Designing a minibinder against a NETI motif-containing protein

The target is a NETI motif-containing protein from Bacillaceae, and the sequence here may be just one domain of it.

Target sequence: MFPVTIRRQRKYEAEQAIRDLEARGFELIYPLTELEHDGKEFKRDSYNRKIFVQNTHSSCWIAKLRKVD

Starting binder, 85 residues: SREAEREIERAYRRLLQAFKDSGIPISPDIRAKIDAFINVLKANGGPKAAAENMTKEQFQVFQDLRDAGSDEVNNVMLDILWPKQ

Folding the sequences together gives this model.
Amino acid sequence: MFPVTIRRQRKYEAEQAIRDLEARGFELIYPLTELEHDGKEFKRDSYNRKIFVQNTHSSCWIAKLRKVD
Amino acid sequence: SREAEREIERAYRRLLQAFKDSGIPISPDIRAKIDAFINVLKANGGPKAAAENMTKEQFQVFQDLRDAGSDEVNNVMLDILWPKQ
């Protein structure tokens, strides 16, 4: 059986999705893991010039599950 | 069979509603992905048979539709293939 991936912004949401898949007979094959992403935010002024706003930090939570027969 | 056909029609309606509820416009690309998934259900003889017997290529069709949708669309697709026990 091919694995299904869970990707959520919040840990609690990912945990809820994992529990939902477990209720459908899936089993966790990779632990819930946080992946972090750093970047930069820009905006444009009225002359369409790119202006640095801030550094950014975001993350998501990833797990993989497989249906157990 | 008639039961499989009814299940597939129900799955189609649920998917369309899930996209609408999510606010995702059903573009030609999304419509093609929905149709491809429905064809996977038909080719296997219904949702239960598809859940048990999808080929790798058919599973990729399922994955492509998942990627195009919201969490709500994904939950509907899971309900179609793997109803809660």

The site takes in the target's opening loop (M1, F2, P3), the strand that follows (V4 through R8), a helix bearing D20, L21, A23 and R24, and the strand residues F26 and K67. Every structure and every change in binding here is computed, not measured. Each mutant is built on the running best, initially the starting binder, and compared with it. Substitutions are always in the binder.

1. Take F59Y with K84L. Binder F59 rests against target F2, while binder K84 forms a salt bridge with target D20 and lies along target R24, despite their like charges. Should this pair go into affinity maturation? Result: No; it is predicted to undermine binding, and the start remains the running best. The mutant cannot be placed reliably on the target. Leucine cannot form the salt bridge, and tyrosine adds a hydroxyl to a hydrophobic contact, so either could be responsible.

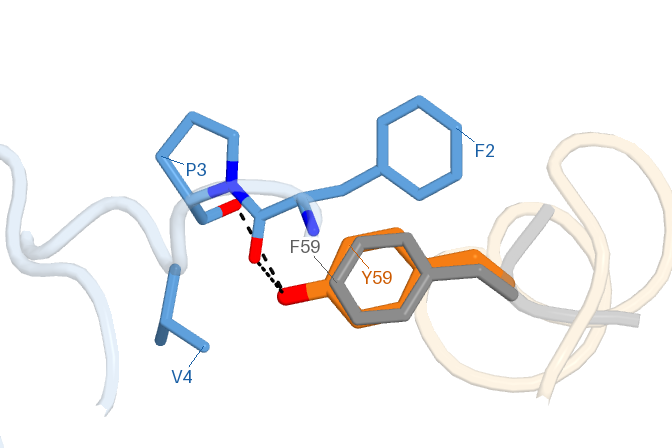
F59Y near target F2, P3 and V4, with the old side chain gray, the new one orange and target residues blue. The close-ups each come from a single predicted structure, whose polar contacts are dashed; the text goes by what most predictions agree on, which may be fewer bonds.

2. Now consider F59W and K84Y, at the same contacts with target F2, D20 and R24. Are they expected to increase affinity? Result: No; a large decrease is expected. Again the binding arrangement is uncertain. Tryptophan may be too bulky here, and tyrosine offers target D20 no positive charge.

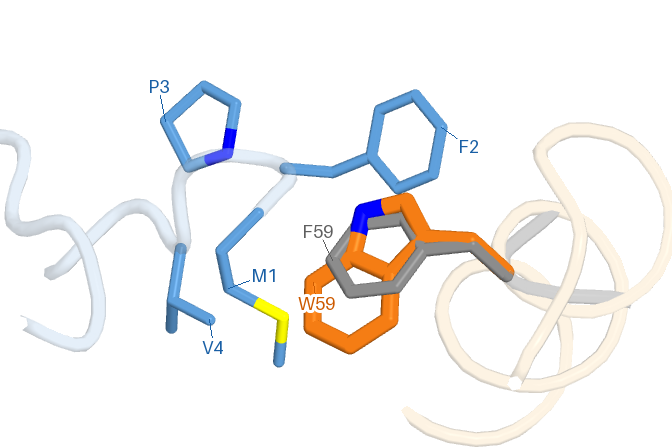
F59W, overlaid on the earlier pose, with target M1, F2, P3 and V4.

3. Next come L78E and K84L. Binder L78, in helix 5, nestles against target L21 and R24 and makes a backbone hydrogen bond to R24; K84 pairs with target D20. Do these substitutions weaken or strengthen binding? Result: They weaken it sharply in the prediction, leaving no dependable pose. Glutamate might seem a good partner for arginine, but it probably pays for burying its charge beside target L21.

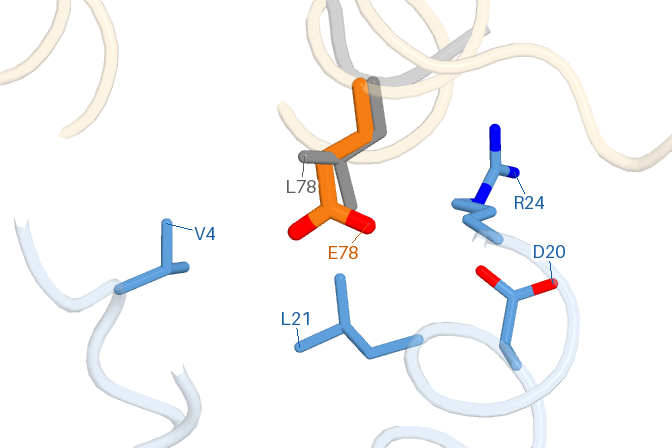
L78E, overlaid on the earlier pose, with target V4, D20, L21 and R24.

4. T55Y and P83D alter binder loop residues that only graze target F2 and R24, respectively. Do they strengthen the binder's hold? Result: No, predicted binding gets much weaker, with no trustworthy pose. Such faint contacts do not explain the loss, though the original residues may help shape their loops.

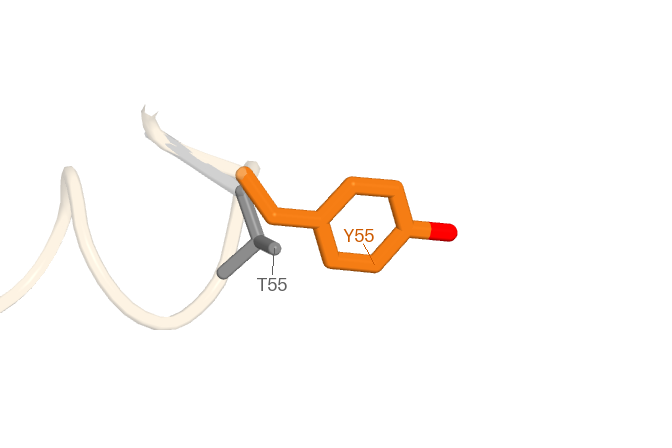
T55Y, overlaid on the earlier pose, with no target residue near enough to draw.

5. Consider D71E with P83F. Binder D71, in helix 5, lies against target R8 and forms a salt bridge with it; P83 brushes target R24. Would this mutant hold on more firmly? Result: No, far less firmly, according to the model, which finds no convincing placement. Both mutants lacking the proline fare badly, perhaps because its rigidity positions the binder's tail, but each carries another substitution.

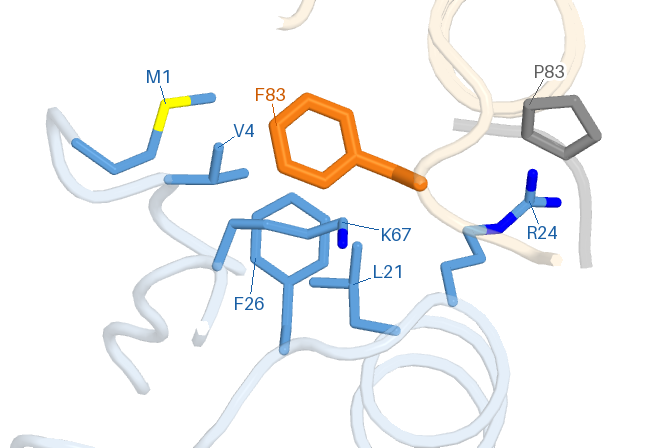
P83F, overlaid on the earlier pose, with target residues including L21, R24 and F26.

6. K56E and N74E introduce two acids. Binder K56, in helix 4, leans on target F2, and N74, in helix 5, has no consistent partner. Does this mutant weaken or strengthen the association? Result: It strengthens the predicted association greatly and becomes the running best, so both substitutions carry forward. E56 still leans on target F2, while E74 joins D71 in pairing with target R8. The new salt bridge is the likeliest explanation, although the two substitutions arrive together.

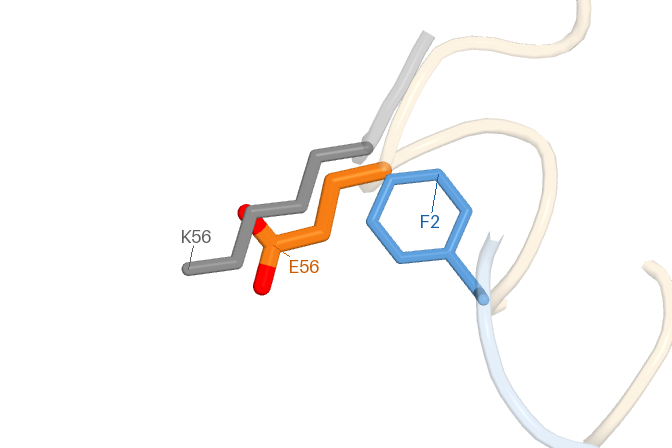
K56E beside target F2.

7. Now take R66H with D71E. Binder R66 hydrogen-bonds to the backbone of target T5 and sits near the similarly charged target R8; D71 pairs with that arginine. Should these go into affinity maturation? Result: No; they seem to undermine predicted binding severely. H66 only skims target V4 and T5, and E71 touches R8 without a salt bridge. Binder F62 and W82 gain contact with target V4, apparently too little to offset the lost polar bonds. Keeping a charge does not guarantee keeping its geometry.

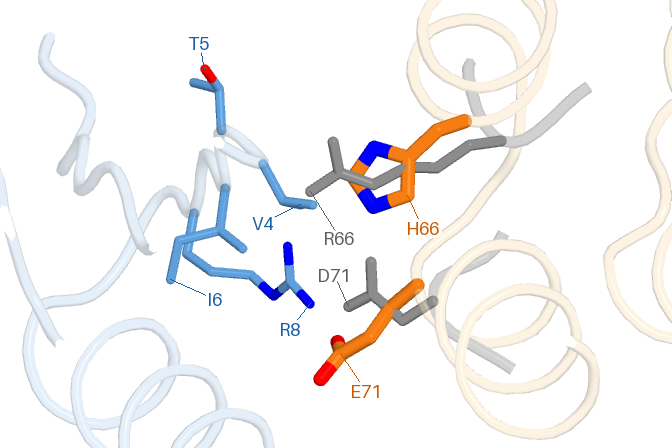
R66H and D71E with target V4, T5, I6 and R8.

8. D71N and K84D change the binder's salt-bridge partners for target R8 and D20. Is affinity expected to increase? Result: No; a steep decrease is expected, and the pose is unresolved. Asparagine gives up a charge, while aspartate at 84 could repel target D20.

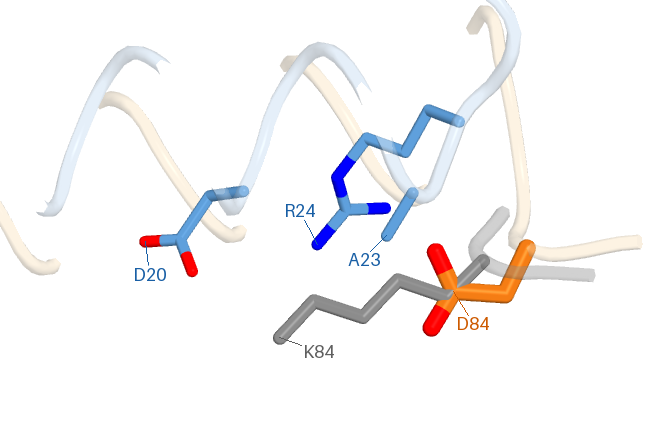
K84D with target D20, A23 and R24.

9. What about F59W with D71G? Binder F59 now touches target F2 and V4, and D71 pairs with target R8. Does binding weaken or strengthen? Result: It is predicted to weaken greatly, with no reliable arrangement to inspect. Tryptophan may crowd the contact, while glycine removes the salt bridge and could loosen helix 5.

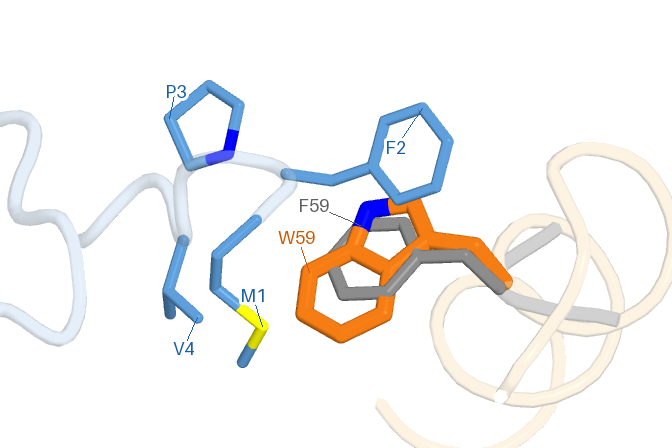
F59W with target M1, F2, P3 and V4.

10. Next are E74S and Q85F. Binder E74 pairs with target R8, and the terminal Q85 makes a backbone-to-backbone hydrogen bond with target A23. Do they strengthen the hold? Result: No, modelled binding gets much weaker, and the placement is doubtful. Phenylalanine could in principle keep a backbone bond, so suspicion falls more on the short, uncharged serine.

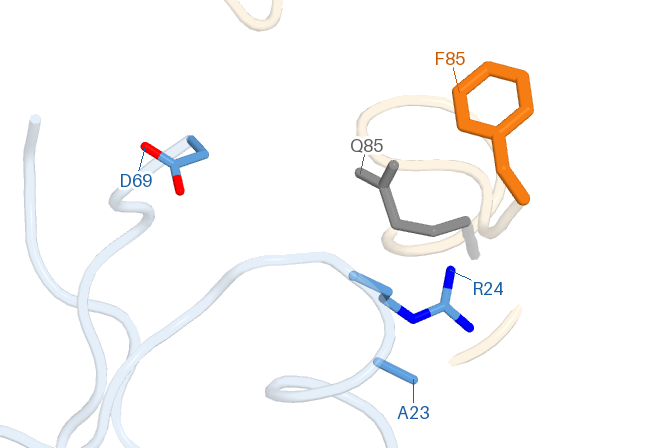
Q85F, overlaid on the earlier pose, with target A23, R24 and D69.

11. D64N and R66Q put amides into helix 4. Binder D64 has no lasting target contact; R66 bonds to the backbone of target T5, near target R8. Would the binder hold on more firmly? Result: Yes, more firmly in the prediction, and both substitutions enter the new running best. Q66 keeps the hydrogen bond without the like charge, a plausible advantage over both arginine and histidine. Binder F62 and W82 gain contact with target V4, as they also do in mutant 7. N64 still has no partner, and its contribution is unknown.

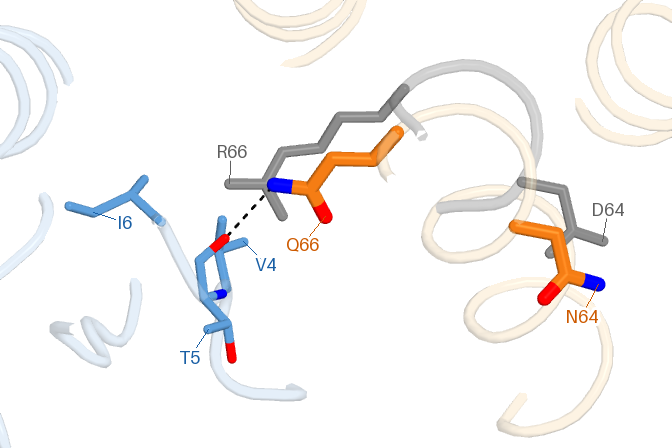
R66Q and D64N with target V4, T5 and I6.

12. Consider M54I with E74K. Binder M54 grazes target F2, and E74 pairs with target R8. Does this mutant weaken or strengthen the association? Result: It weakens the computed association greatly. The binder shifts: K74 pairs with target D20, and I54 brushes target M1 and V4. Binder E56, F59 and Q63 gain contacts with target T5, but E56 and F59 leave F2, and F59 also leaves P3. Repulsion from target R8 may drive the move; a new salt bridge need not mean a better interface.

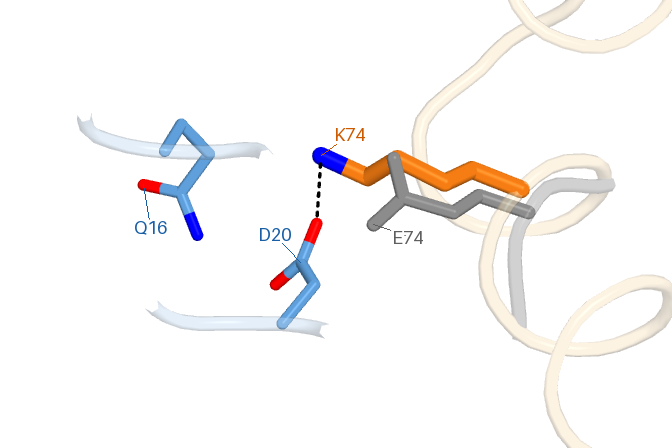
E74K with target Q16 and D20, the old binder overlaid on the new pose.

13. Now take F62Y and D71L. Binder F62 sits against target V4, and D71 both touches and pairs with target R8. Should they go into affinity maturation? Result: No; the predicted damage to binding is large. Both new side chains make only glancing contact. Binder Q66 also loses its bond to target T5, and binder D67 its salt bridge with target R7. Leucine's lack of a polar group, the added hydroxyl, or both may unsettle the fit along the strand.

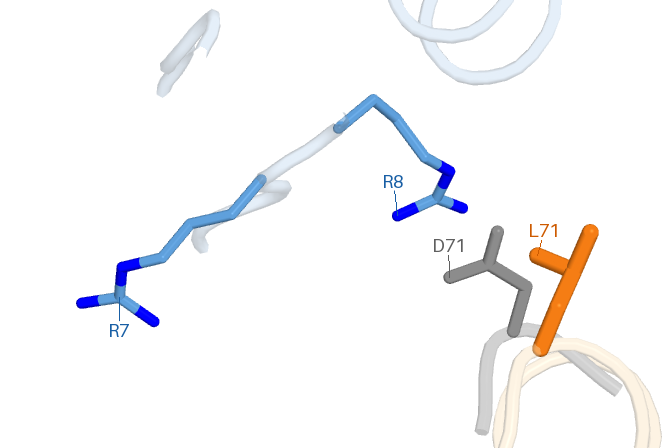
D71L with target R7 and R8.

14. M54S and F59Y both face the start of the target chain, where M54 brushes F2 and F59 covers F2, P3 and V4. Is affinity expected to increase? Result: No; a large decrease is expected, with no credible pose. Every mutant with tyrosine or tryptophan at 59 has lost ground, suggesting a snug hydrophobic fit, though none tests that position alone.

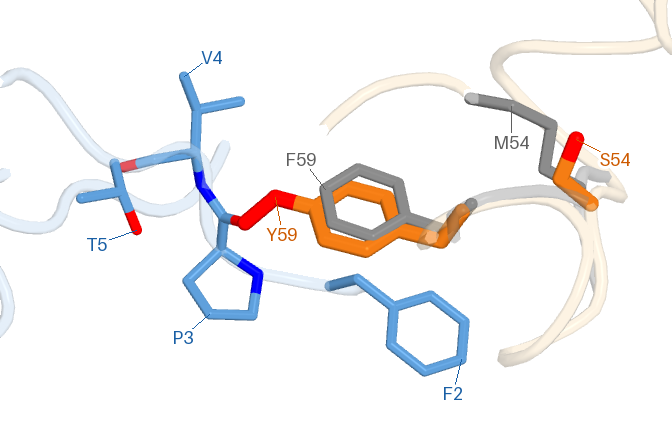
F59Y and M54S with target F2, P3, V4 and T5.

15. Next is R6A with D71N. Binder R6, in helix 1, has no steady partner, while D71 forms its salt bridge with target R8. Does binding weaken or strengthen? Result: Neither; predicted binding is about steady, and the running best stays. A6 makes no regular contact, and N71 touches and hydrogen-bonds to target R8. With E74 present, a polar group of the right length seems sufficient. This points toward K84D as the trouble in mutant 8, though the backgrounds differ.

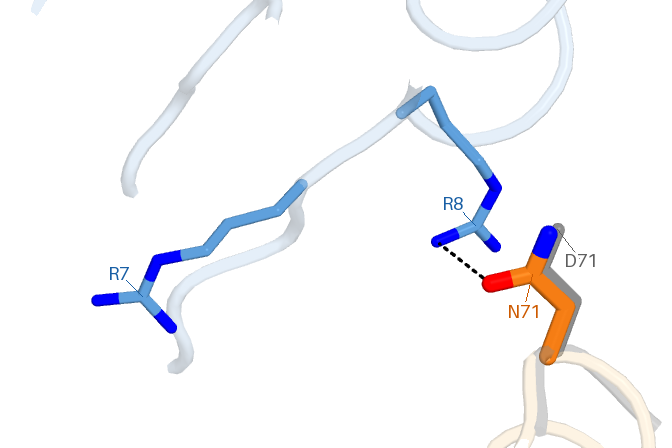
D71N with target R7 and R8.

16. Consider A51G and E56R. Binder A51 lightly touches target M1, and E56 leans on target F2. Do they strengthen the hold? Result: No, modelled binding stays roughly where it was, and neither is kept. Both contacts persist. Lysine, glutamate and arginine at 56 all touch F2, so charge probably matters little there, which supports N74E as the main gain in mutant 6.

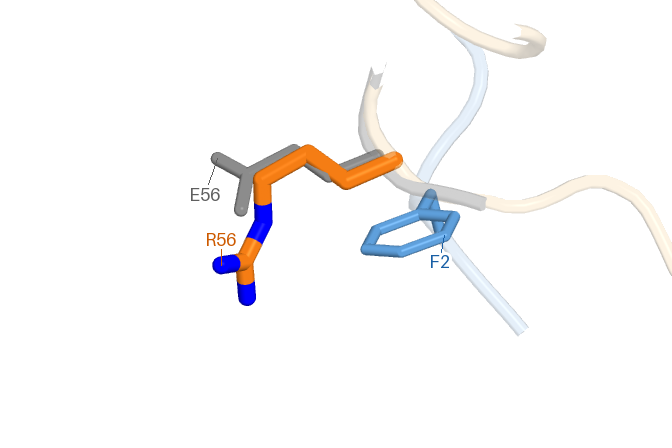
E56R beside target F2.

17. F59A and L78V shrink two hydrophobic side chains. F59 covers target F2, P3 and V4, while L78 meets target L21 and R24. Would the binder hold on more firmly? Result: No, far less firmly by prediction. A59 reaches only F2, and V78 keeps its packing but loses the backbone hydrogen bond to R24. Binder M54, F62 and W82 gain contact with target F2 as E56 loses it. The rearrangement apparently cannot replace what the larger side chains supply.

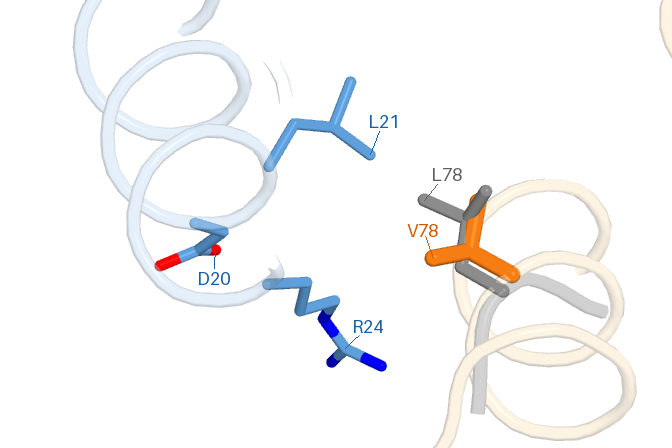
L78V with target D20, L21 and R24.

The best design overall is mutant 11, carrying K56E, D64N, R66Q and N74E. It is predicted to bind far better than the start, with a confidently modelled interface.

Final sequence: SREAEREIERAYRRLLQAFKDSGIPISPDIRAKIDAFINVLKANGGPKAAAENMTEEQFQVFQNLQDAGSDEVENVMLDILWPKQ

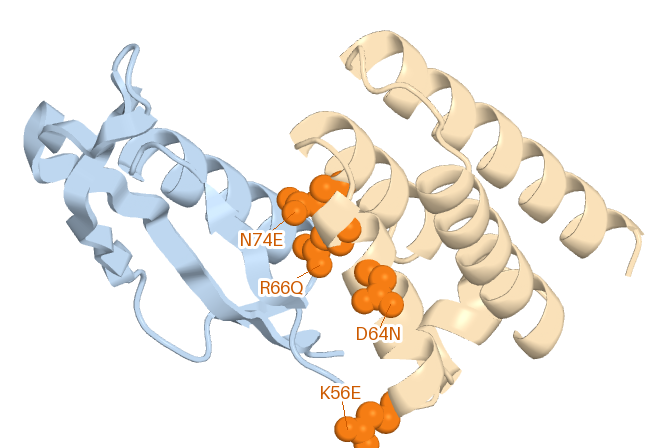
The final complex, target pale blue and binder pale orange, with side chains that differ from the start as orange spheres.

So what does this target want? With substitutions made in pairs, preferences at single positions remain inferences. The predictions favor hydrophobic side chains of closely matched size: phenylalanine at binder 59 over target F2, P3 and V4, phenylalanine at 62 against V4, and leucine at 78 against L21 and R24. Binder W82, never varied, spans target M1, V4, F26 and K67.

Around that core, they favor complementary polar groups: glutamate at binder 74 and aspartate or asparagine at 71 for target R8, neutral glutamine at 66 for the backbone of target T5, and lysine at 84 for target D20. Binder D67 and D79, also never varied, pair with target R7 and R24. Position 56 appears to accept either charge.

The predictions argue against resizing F59, adding a hydroxyl at 62, shortening or charging L78, putting a longer, nonpolar or absent side chain at 71, placing positive charge near target R8, and replacing P83 or K84.